# Redesigning a nanobody against a Nostoc DUF4926 protein

The target is a DUF4926 domain-containing protein from an unclassified Nostoc, possibly just one domain of it.

Target sequence: MSYSIADDEHETVMVRIGEIVQYIDNYGMQSEGEILSVDSDLNMLYVADGGLIATLSWIHADQLIGD

Starting nanobody, numbered sequentially like the target: QVQLVESGGGSVQAGGSLRLSCAASGNTDSIVFMGWFRQAPGKEREGVAALKVSNGRTYYADSVKGRFTVSLDNAKNTVYLQMNSLKPEDTALYYCAALTPDEDDYYSTTKTYNYWGQGTQVTVSA

Structure prediction before any mutation:
């Protein structure tokens, strides 16, 4: 199922649970992760970011990187 | 709500092998990542290996790449760490860890491993 979320400029982005996205993490670093959940009312995504020290984060749509 | 129990630790000579096990129980369907950490006396705890449960993707510390393998048996809710070509510097207390979502995770929060086992000792003699 696809979800519609908007960034601060009100541009709509379609995302899906399970999609791998590029983003700026909550510490300002570029990373990638899998979307586990979407809150369309708040334009937020719950992202699983792998690595030796793995994280789960709620991020805002503005943090997504892409064309 | 997740319990983790490590086993398989022990003493071995350098060049030997050990297999650690971590049995998970409780709300295991919520686990997103499983990880192995270790702490040697007088040192900070460090990450060793990690596994993403949904797709089996694995991650390793540079110091163990090619020697250690993490794997998952979904039917038994058990993660393993196969340790080959062991060195004295691998001597440490080894911990299993799990990363699960929380209902209180909101508003740009970031979290890492939130459930931990008690540890199992690995001793590698020269």
């Amino acid at each position: 199922m696809s979800y519609s979320i908007a960034d601060d400029e009100h541009e709509t982005v379609m995302v899906r649970i399970g999609e791998i996205v590029q983003y700026i993490d909550n510490y300002g670093m570029q990373s990638e992760g899998e979307i586990l959940s979407v809150d369309s009312d708040l334009n937020m995504l719950y992202v699983a970011d792998g690595g030796l020290i793995a994280t789960l984060s709620w991020i805002h749509a503005d943090q997504l990187i892409g064309d | 709500q997740v319990q983790l129990v490590e086993s398989g630790g022990g003493s071995v000579q350098a060049g030997g092998s050990l297999r650690l096990s971590c049995a998970a129980s409780g709300n295991t369907d919520s686990i997103v990542f499983m990880g192995w950490f270790r702490q040697a006396p007088g040192k900070e705890r460090e990450g060793v290996a990690a596994l993403k449960v949904s797709n089996g993707r694995t991650y390793y510390a540079d110091s163990v790449k090619g020697r250690f393998t993490v794997s998952l048996d979904n039917a038994k809710n058990t993660v393993y760490l196969q340790m080959n070509s062991l060195k004295p510097e691998d001597t440490a207390l080894y911990y299993c860890a799990a990363l699960t979502p929380d209902e209180d995770d909101y508003y740009s929060t970031t979290k890492t491993y939130n459930y931990w086992g008690q540890g199992t000792q690995v001793t590698v003699s020269a």

All the structures and binding effects here come from computation, not experiment.

## Around the target's glycine loop

Do the nanobody swaps A50→H, Y59→S and D105→M together damage the predicted interface?

Result: Yes, binding likely suffers badly. In CDR2, A50 rests against target L52, whereas histidine hydrogen-bonds to the backbone of the target's G50 and G51. Serine keeps little of Y59's contact with those glycines, and in CDR3, methionine loses D105's hydrogen bonds to target Y46 and W58. No single swap can be blamed, and the starting design remains the parent sequence.

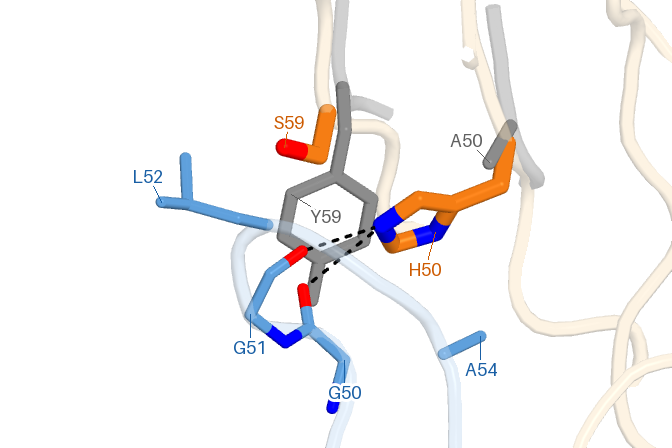
A50→H and Y59→S beside target G50, G51, L52 and A54, with old side chains in gray, new ones in orange and target residues in blue. These views use one predicted model apiece and draw its polar contacts as dashes; only those that persist from model to model count as bonds in the text.

Is the L99→A variant predicted to strengthen or weaken binding?

Result: It is predicted to weaken it greatly. This CDR3 leucine lies across target A54, T55 and L56, which alanine can hardly reach. Nanobody D105 and T110 also lose hydrogen bonds to target Y46 and S57, respectively, so the leucine probably helps seat the whole loop.

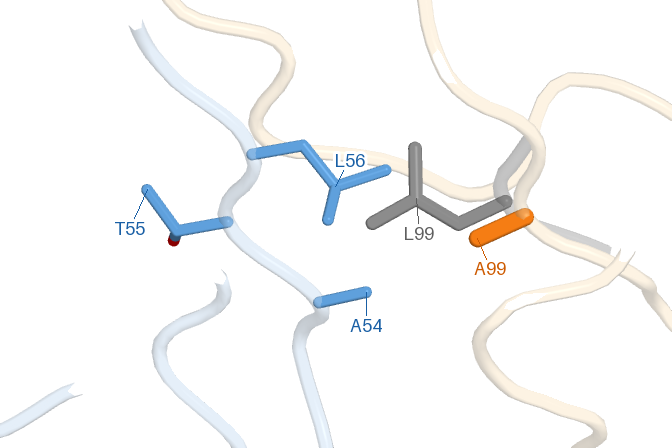
L99→A with target A54, T55 and L56.

What should we expect Y59→L to do to binding, if anything?

Result: Probably weaken it. Tyrosine covers target G50 and G51, while leucine reaches only G51, and the nanobody's framework F37 loses touch with target I53. Glycines leave their backbone exposed, and a flat ring may cover that surface better than a branched side chain.

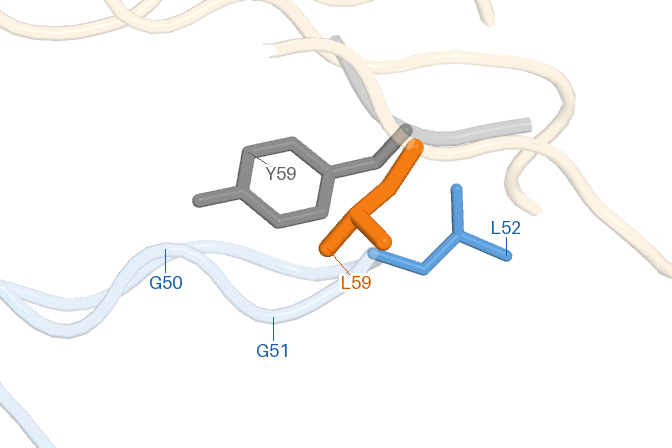
Y59→L with target G50, G51 and L52.

## The target's 54–58 stretch and its neighbours

Is predicted binding lost with T109→M?

Result: No, it is about preserved. Threonine only grazes the target, while methionine's backbone hydrogen-bonds to that of target W58. Losses elsewhere may offset this, including the bond from nanobody Y106 to target D39. The parent sequence keeps its threonine.

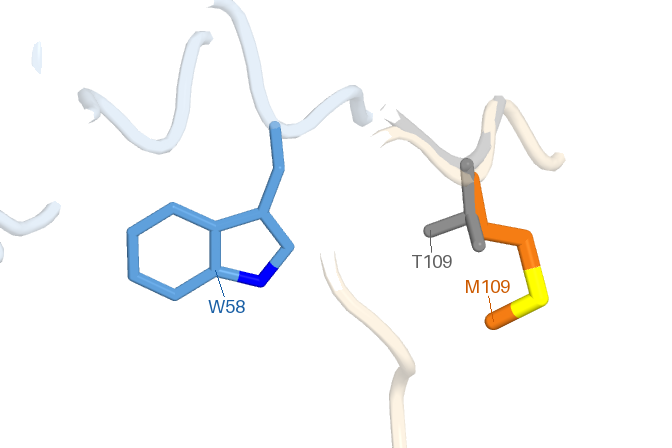
T109→M next to target W58.

Will the target be bound less tightly in the model after F33→Y?

Result: Yes, less tightly, by prediction. This CDR1 phenylalanine nestles against target A48, D49, G50 and A54. Tyrosine adds a hydrogen bond to the G50 backbone but gives up A48 and D49, suggesting that the hydroxyl shifts the ring out of a snug fit.

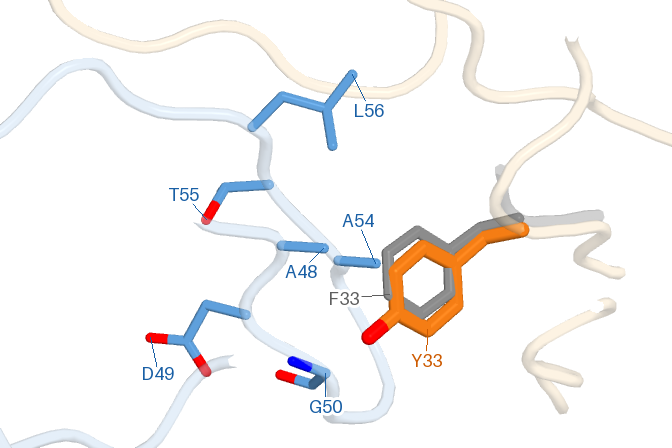
F33→Y among target A48, D49, G50 and A54.

Does S108→T bring stronger predicted binding than the parent sequence has?

Result: No, predicted binding roughly matches it. Serine sits at the fringe of target N26, M44 and W58, and threonine brushes only W58. The extra methyl seems to find nothing useful to do, and it is not carried forward.

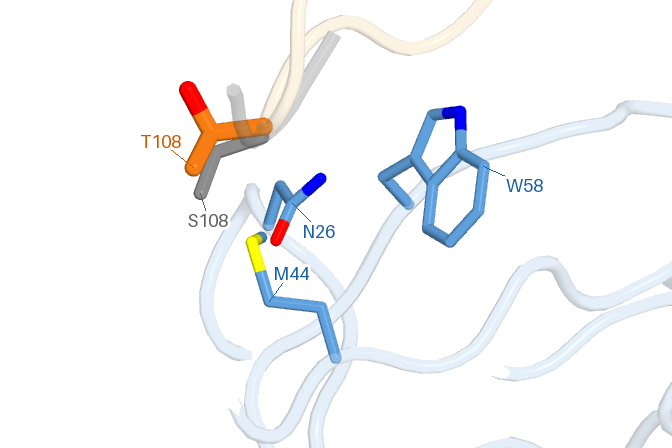
S108→T near target N26, M44 and W58.

Does combining A50→Q, L99→I and K111→W harm the modelled interface?

Result: Yes, binding likely suffers severely. In the parent sequence, A50 touches target L52, L99 covers target A54 to L56, and K111 pairs its backbone with target L56. The variant cannot be placed reliably on the target. Crowding is plausible, since glutamine and tryptophan add bulk, but there are no trustworthy new contacts to check.

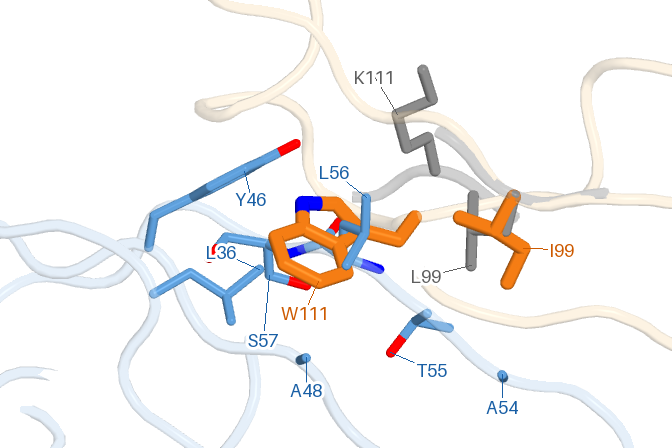
K111→W and L99→I, overlaid on the earlier design's pose, near target Y46 and A54 to S57.

## CDR3 along target L36, D39 and W58

Is P101→R predicted to tighten or loosen binding?

Result: It is predicted to tighten it. Proline touches target Y46 and L56, while the longer arginine keeps Y46 and reaches target L36 in place of L56. That reach may be the benefit, and a positive charge could also suit this acidic target. This variant becomes the parent sequence.

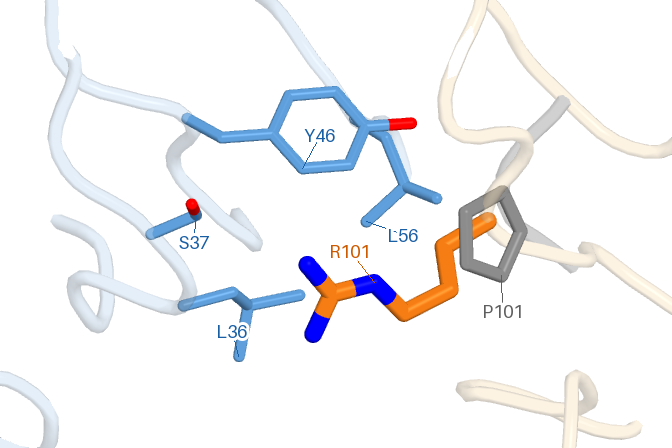
P101→R with target L36, S37, Y46 and L56.

What effect on binding would you expect from Y106→R?

Result: Probably next to none. Both residues lean on target W58, and arginine adds a salt bridge to target D39. An exposed ion pair often barely repays the cost of shedding water, which may be the case here. The parent sequence is unchanged.

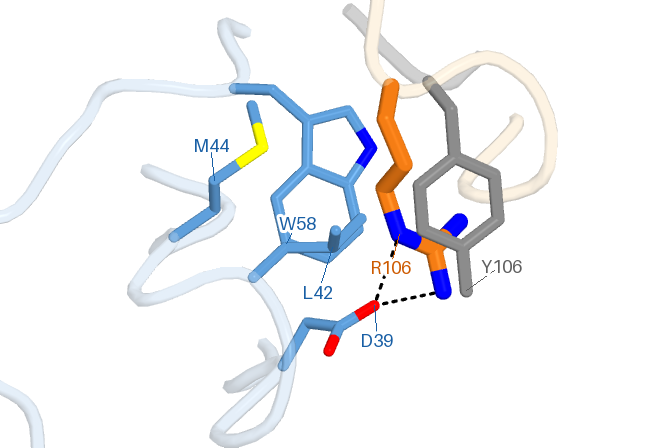
Y106→R with target D39, L42, M44 and W58.

Does modelled binding drop when Y106→R comes with T109→L and K111→I?

Result: No, it is predicted to rise. R106 again bridges to target D39 and lies against target W58, now also touching L42. L109 gains a backbone hydrogen bond with W58, and I111 keeps lysine's backbone pairing with target L56 while adding nonpolar contact there.

Y106→R alone made little difference, as did T109→M with the same backbone bond. That makes I111 a tempting explanation, but no variant isolates it. All three swaps enter the parent sequence.

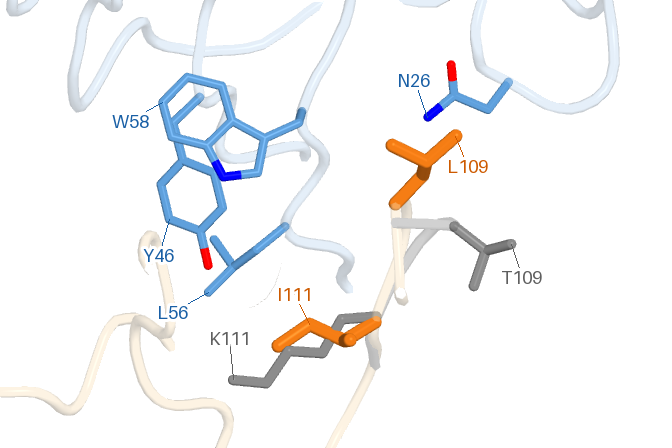
K111→I and T109→L with target N26, Y46, L56 and W58.

Is the target expected to be held less tightly after F33→I, R101→I and L109→W?

Result: Yes, far less tightly, according to the prediction. The swaps remove the ring against target A48 to G50, remove the arginine that by now hydrogen-bonds to the backbone of target L36, and add bulk beside target W58. No dependable bound structure emerges, so their separate effects are unknown.

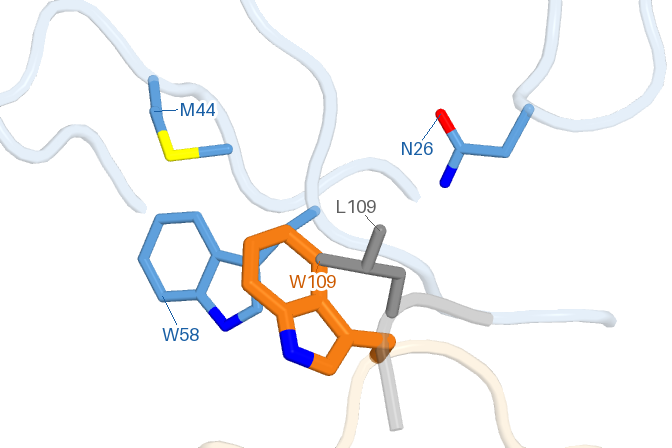
L109→W near target N26, M44 and W58.

## The rim of the interface

Does S54→A in CDR2 give stronger predicted binding than the parent sequence?

Result: No, predicted binding weakens. The nanobody's serine only skims target E34, and alanine makes no lasting contact. The hydroxyl might support the loop's shape or its polar surroundings, but such faint contacts do not explain the loss.

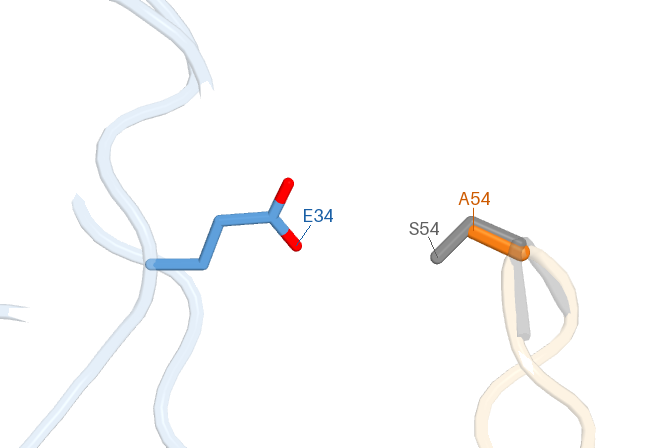
Nanobody S54→A near target E34.

Is T100→V likely to damage the interface?

Result: No, it likely benefits binding. Threonine lightly brushes target Y46 and L56, and valine just L56, so the contacts offer no explanation. Trading a hydroxyl for a methyl may help settle CDR3 between L99 and R101. The parent sequence takes on V100.

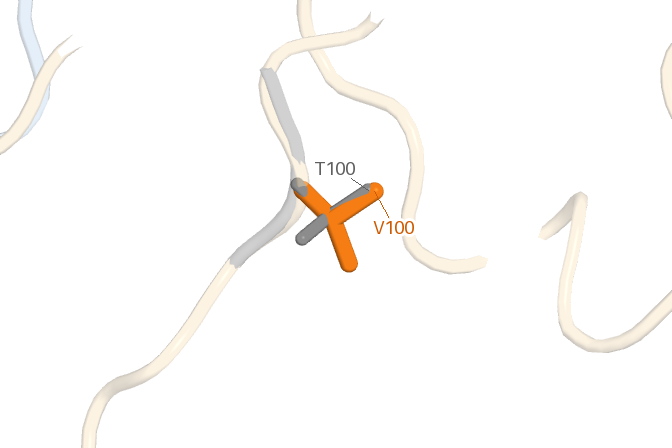
T100→V, with no target residue close enough to draw.

## Beside target S37 and Y46

Is the E103→I variant predicted to bind more strongly or more weakly?

Result: More weakly, the model predicts. This CDR3 glutamate hydrogen-bonds to target S37, lies against target Y46 and W58, and makes a backbone hydrogen bond to W58. Isoleucine keeps the packing and the backbone bond but cannot hydrogen-bond to S37. Nanobody R101 also loses its hold on target L36.

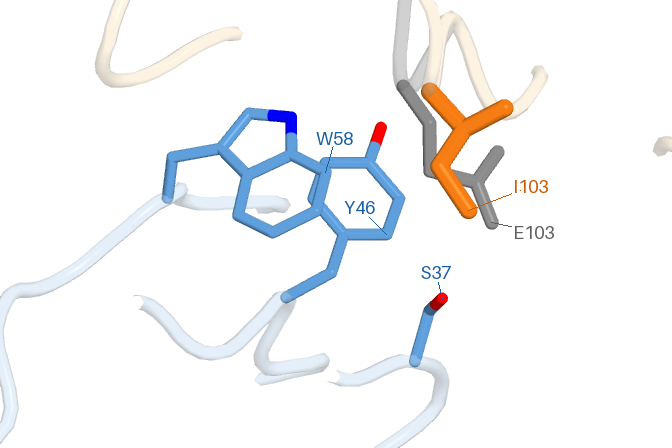
E103→I with target S37, Y46 and W58.

What would you expect E103→F to do to binding strength?

Result: Probably weaken it. Phenylalanine touches target S37 and Y46 and keeps the backbone bond to target W58, though it no longer packs against that residue. Again the S37 hydrogen bond goes, as does R101's contact with target L36. The shared pattern suggests that glutamate both binds S37 and helps position the arginine, so E103 stays.

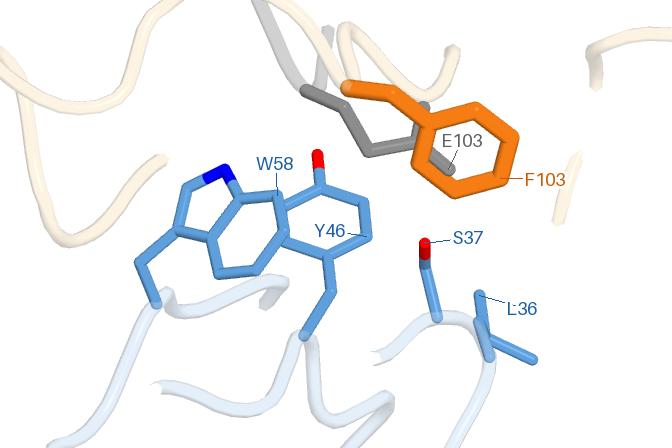
E103→F with target L36, S37, Y46 and W58.

## Target A54, L56 and the surrounding loops

Is predicted binding lost with V32→L, I111→T and T112→I?

Result: Yes, it is expected to decline sharply. In CDR1, V32 touches target L36 and L56, but leucine keeps only L56. T111 retains the backbone pairing with L56 without isoleucine's packing, and I112 lacks threonine's hydrogen bond to the backbone of target A54. New contacts from nanobody Y113 to target I53 and A54 apparently do not compensate, and any of the swaps could be responsible.

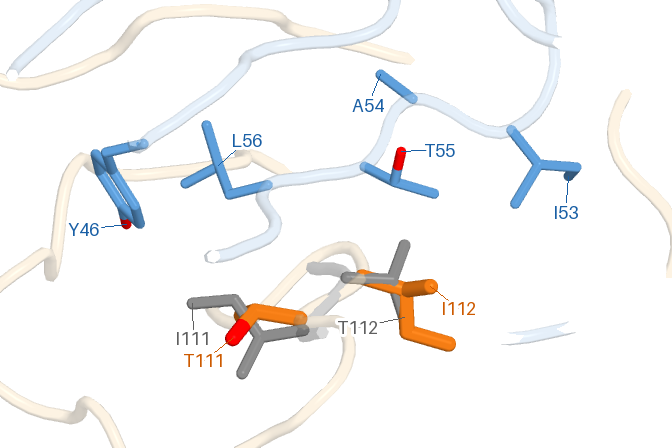
I111→T and T112→I with target Y46 and I53 to L56.

Will the modelled grip on the target loosen after V53→T?

Result: No, it is predicted to stay about as tight. Neither residue makes sustained contact with the target from this CDR2 position, and their similar shapes probably leave the loop undisturbed. The parent sequence keeps valine.

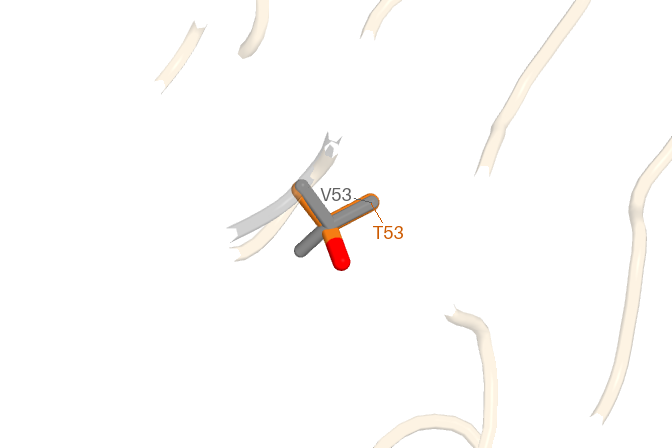
Nanobody V53→T, with no target residue near enough to show.

Do R101→Y, T112→M and Y113→I bring stronger predicted binding than the parent sequence has?

Result: No, predicted binding weakens drastically. The side chains of R101 and T112, which hydrogen-bond to the target backbone at L36 and A54, are both gone, as is the Y113 ring skirting target G51 to A54. Losing those anchors may matter, but the variant's placement is too uncertain to tell.

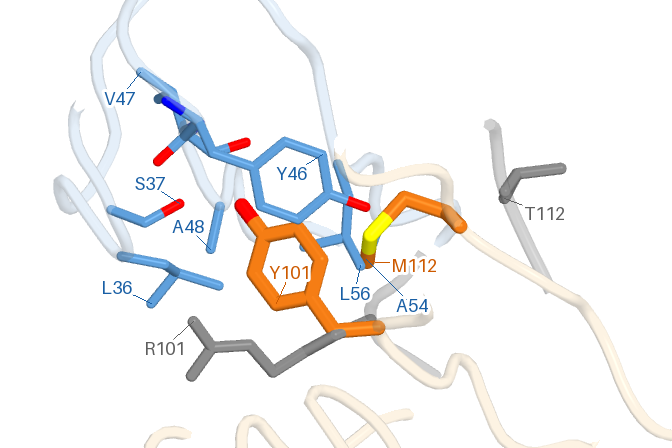
R101→Y and T112→M, overlaid on the earlier design's pose, near target L36, Y46, A54 and L56.

Does D105→N hurt the predicted interface?

Result: No, binding likely holds. D105 hydrogen-bonded to target Y46 in the starting design, but in this parent sequence it merely grazes target W58, as does asparagine. Its charge seems to matter little here, and the swap is not adopted.

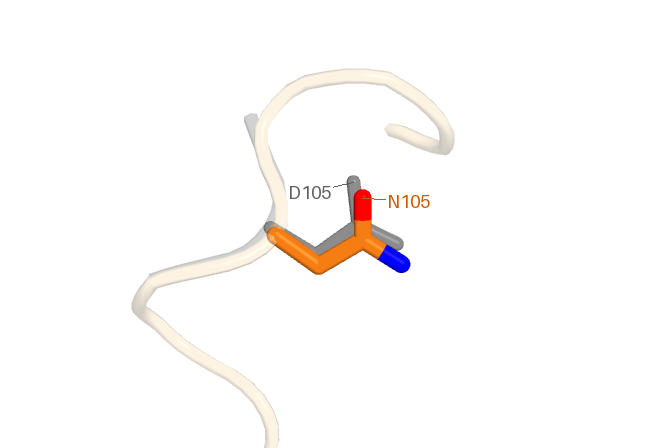
D105→N, with no target residue close enough to appear.

## What the target wants from a binder

The best design carries T100→V, P101→R, Y106→R, T109→L and K111→I, all in CDR3. It is predicted to bind far better than the starting nanobody, with a confidently modelled interface.

Final sequence: QVQLVESGGGSVQAGGSLRLSCAASGNTDSIVFMGWFRQAPGKEREGVAALKVSNGRTYYADSVKGRFTVSLDNAKNTVYLQMNSLKPEDTALYYCAALVRDEDDRYSLTITYNYWGQGTQVTVSA

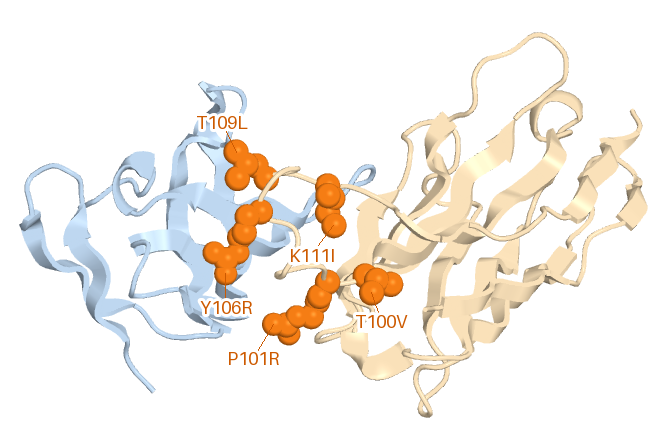
The final complex, with the target in pale blue, the nanobody in pale orange and the side chains that differ from the start as orange spheres.

The predictions favor a CDR3 that pairs its backbone with the target's strand, through L109 to W58 and I111 to L56. Nonpolar side chains sit alongside: nanobody L99 needs its bulk over target A54 to L56, while nanobody V32 and I111 also meet L56. Valine is preferred to threonine at position 100, for reasons the contacts leave open.

Around the target's glycine loop, the models prefer aromatic rings, with phenylalanine at nanobody position 33 and tyrosine at 59. Nanobody A50 and F37 meet target L52 and I53.

The favored polar residues are nanobody R101, reaching target L36, and E103, bonding to target S37. The best design also keeps hydrogen bonds from T110 to target N26 and S57 and from T112 to the target's A54 backbone, along with salt bridges from K52 to target E34 and from R106 to target D39, though R106 brings no predicted gain alone.

The predictions argue against shrinking L99, adding a hydroxyl to F33, taking the ring from Y59, making E103 hydrophobic or trimming nanobody S54 to alanine. Combinations that replace several core contacts at once also fare poorly, whereas conservative swaps at nanobody positions 53, 105 and 108 leave predicted binding about where it was.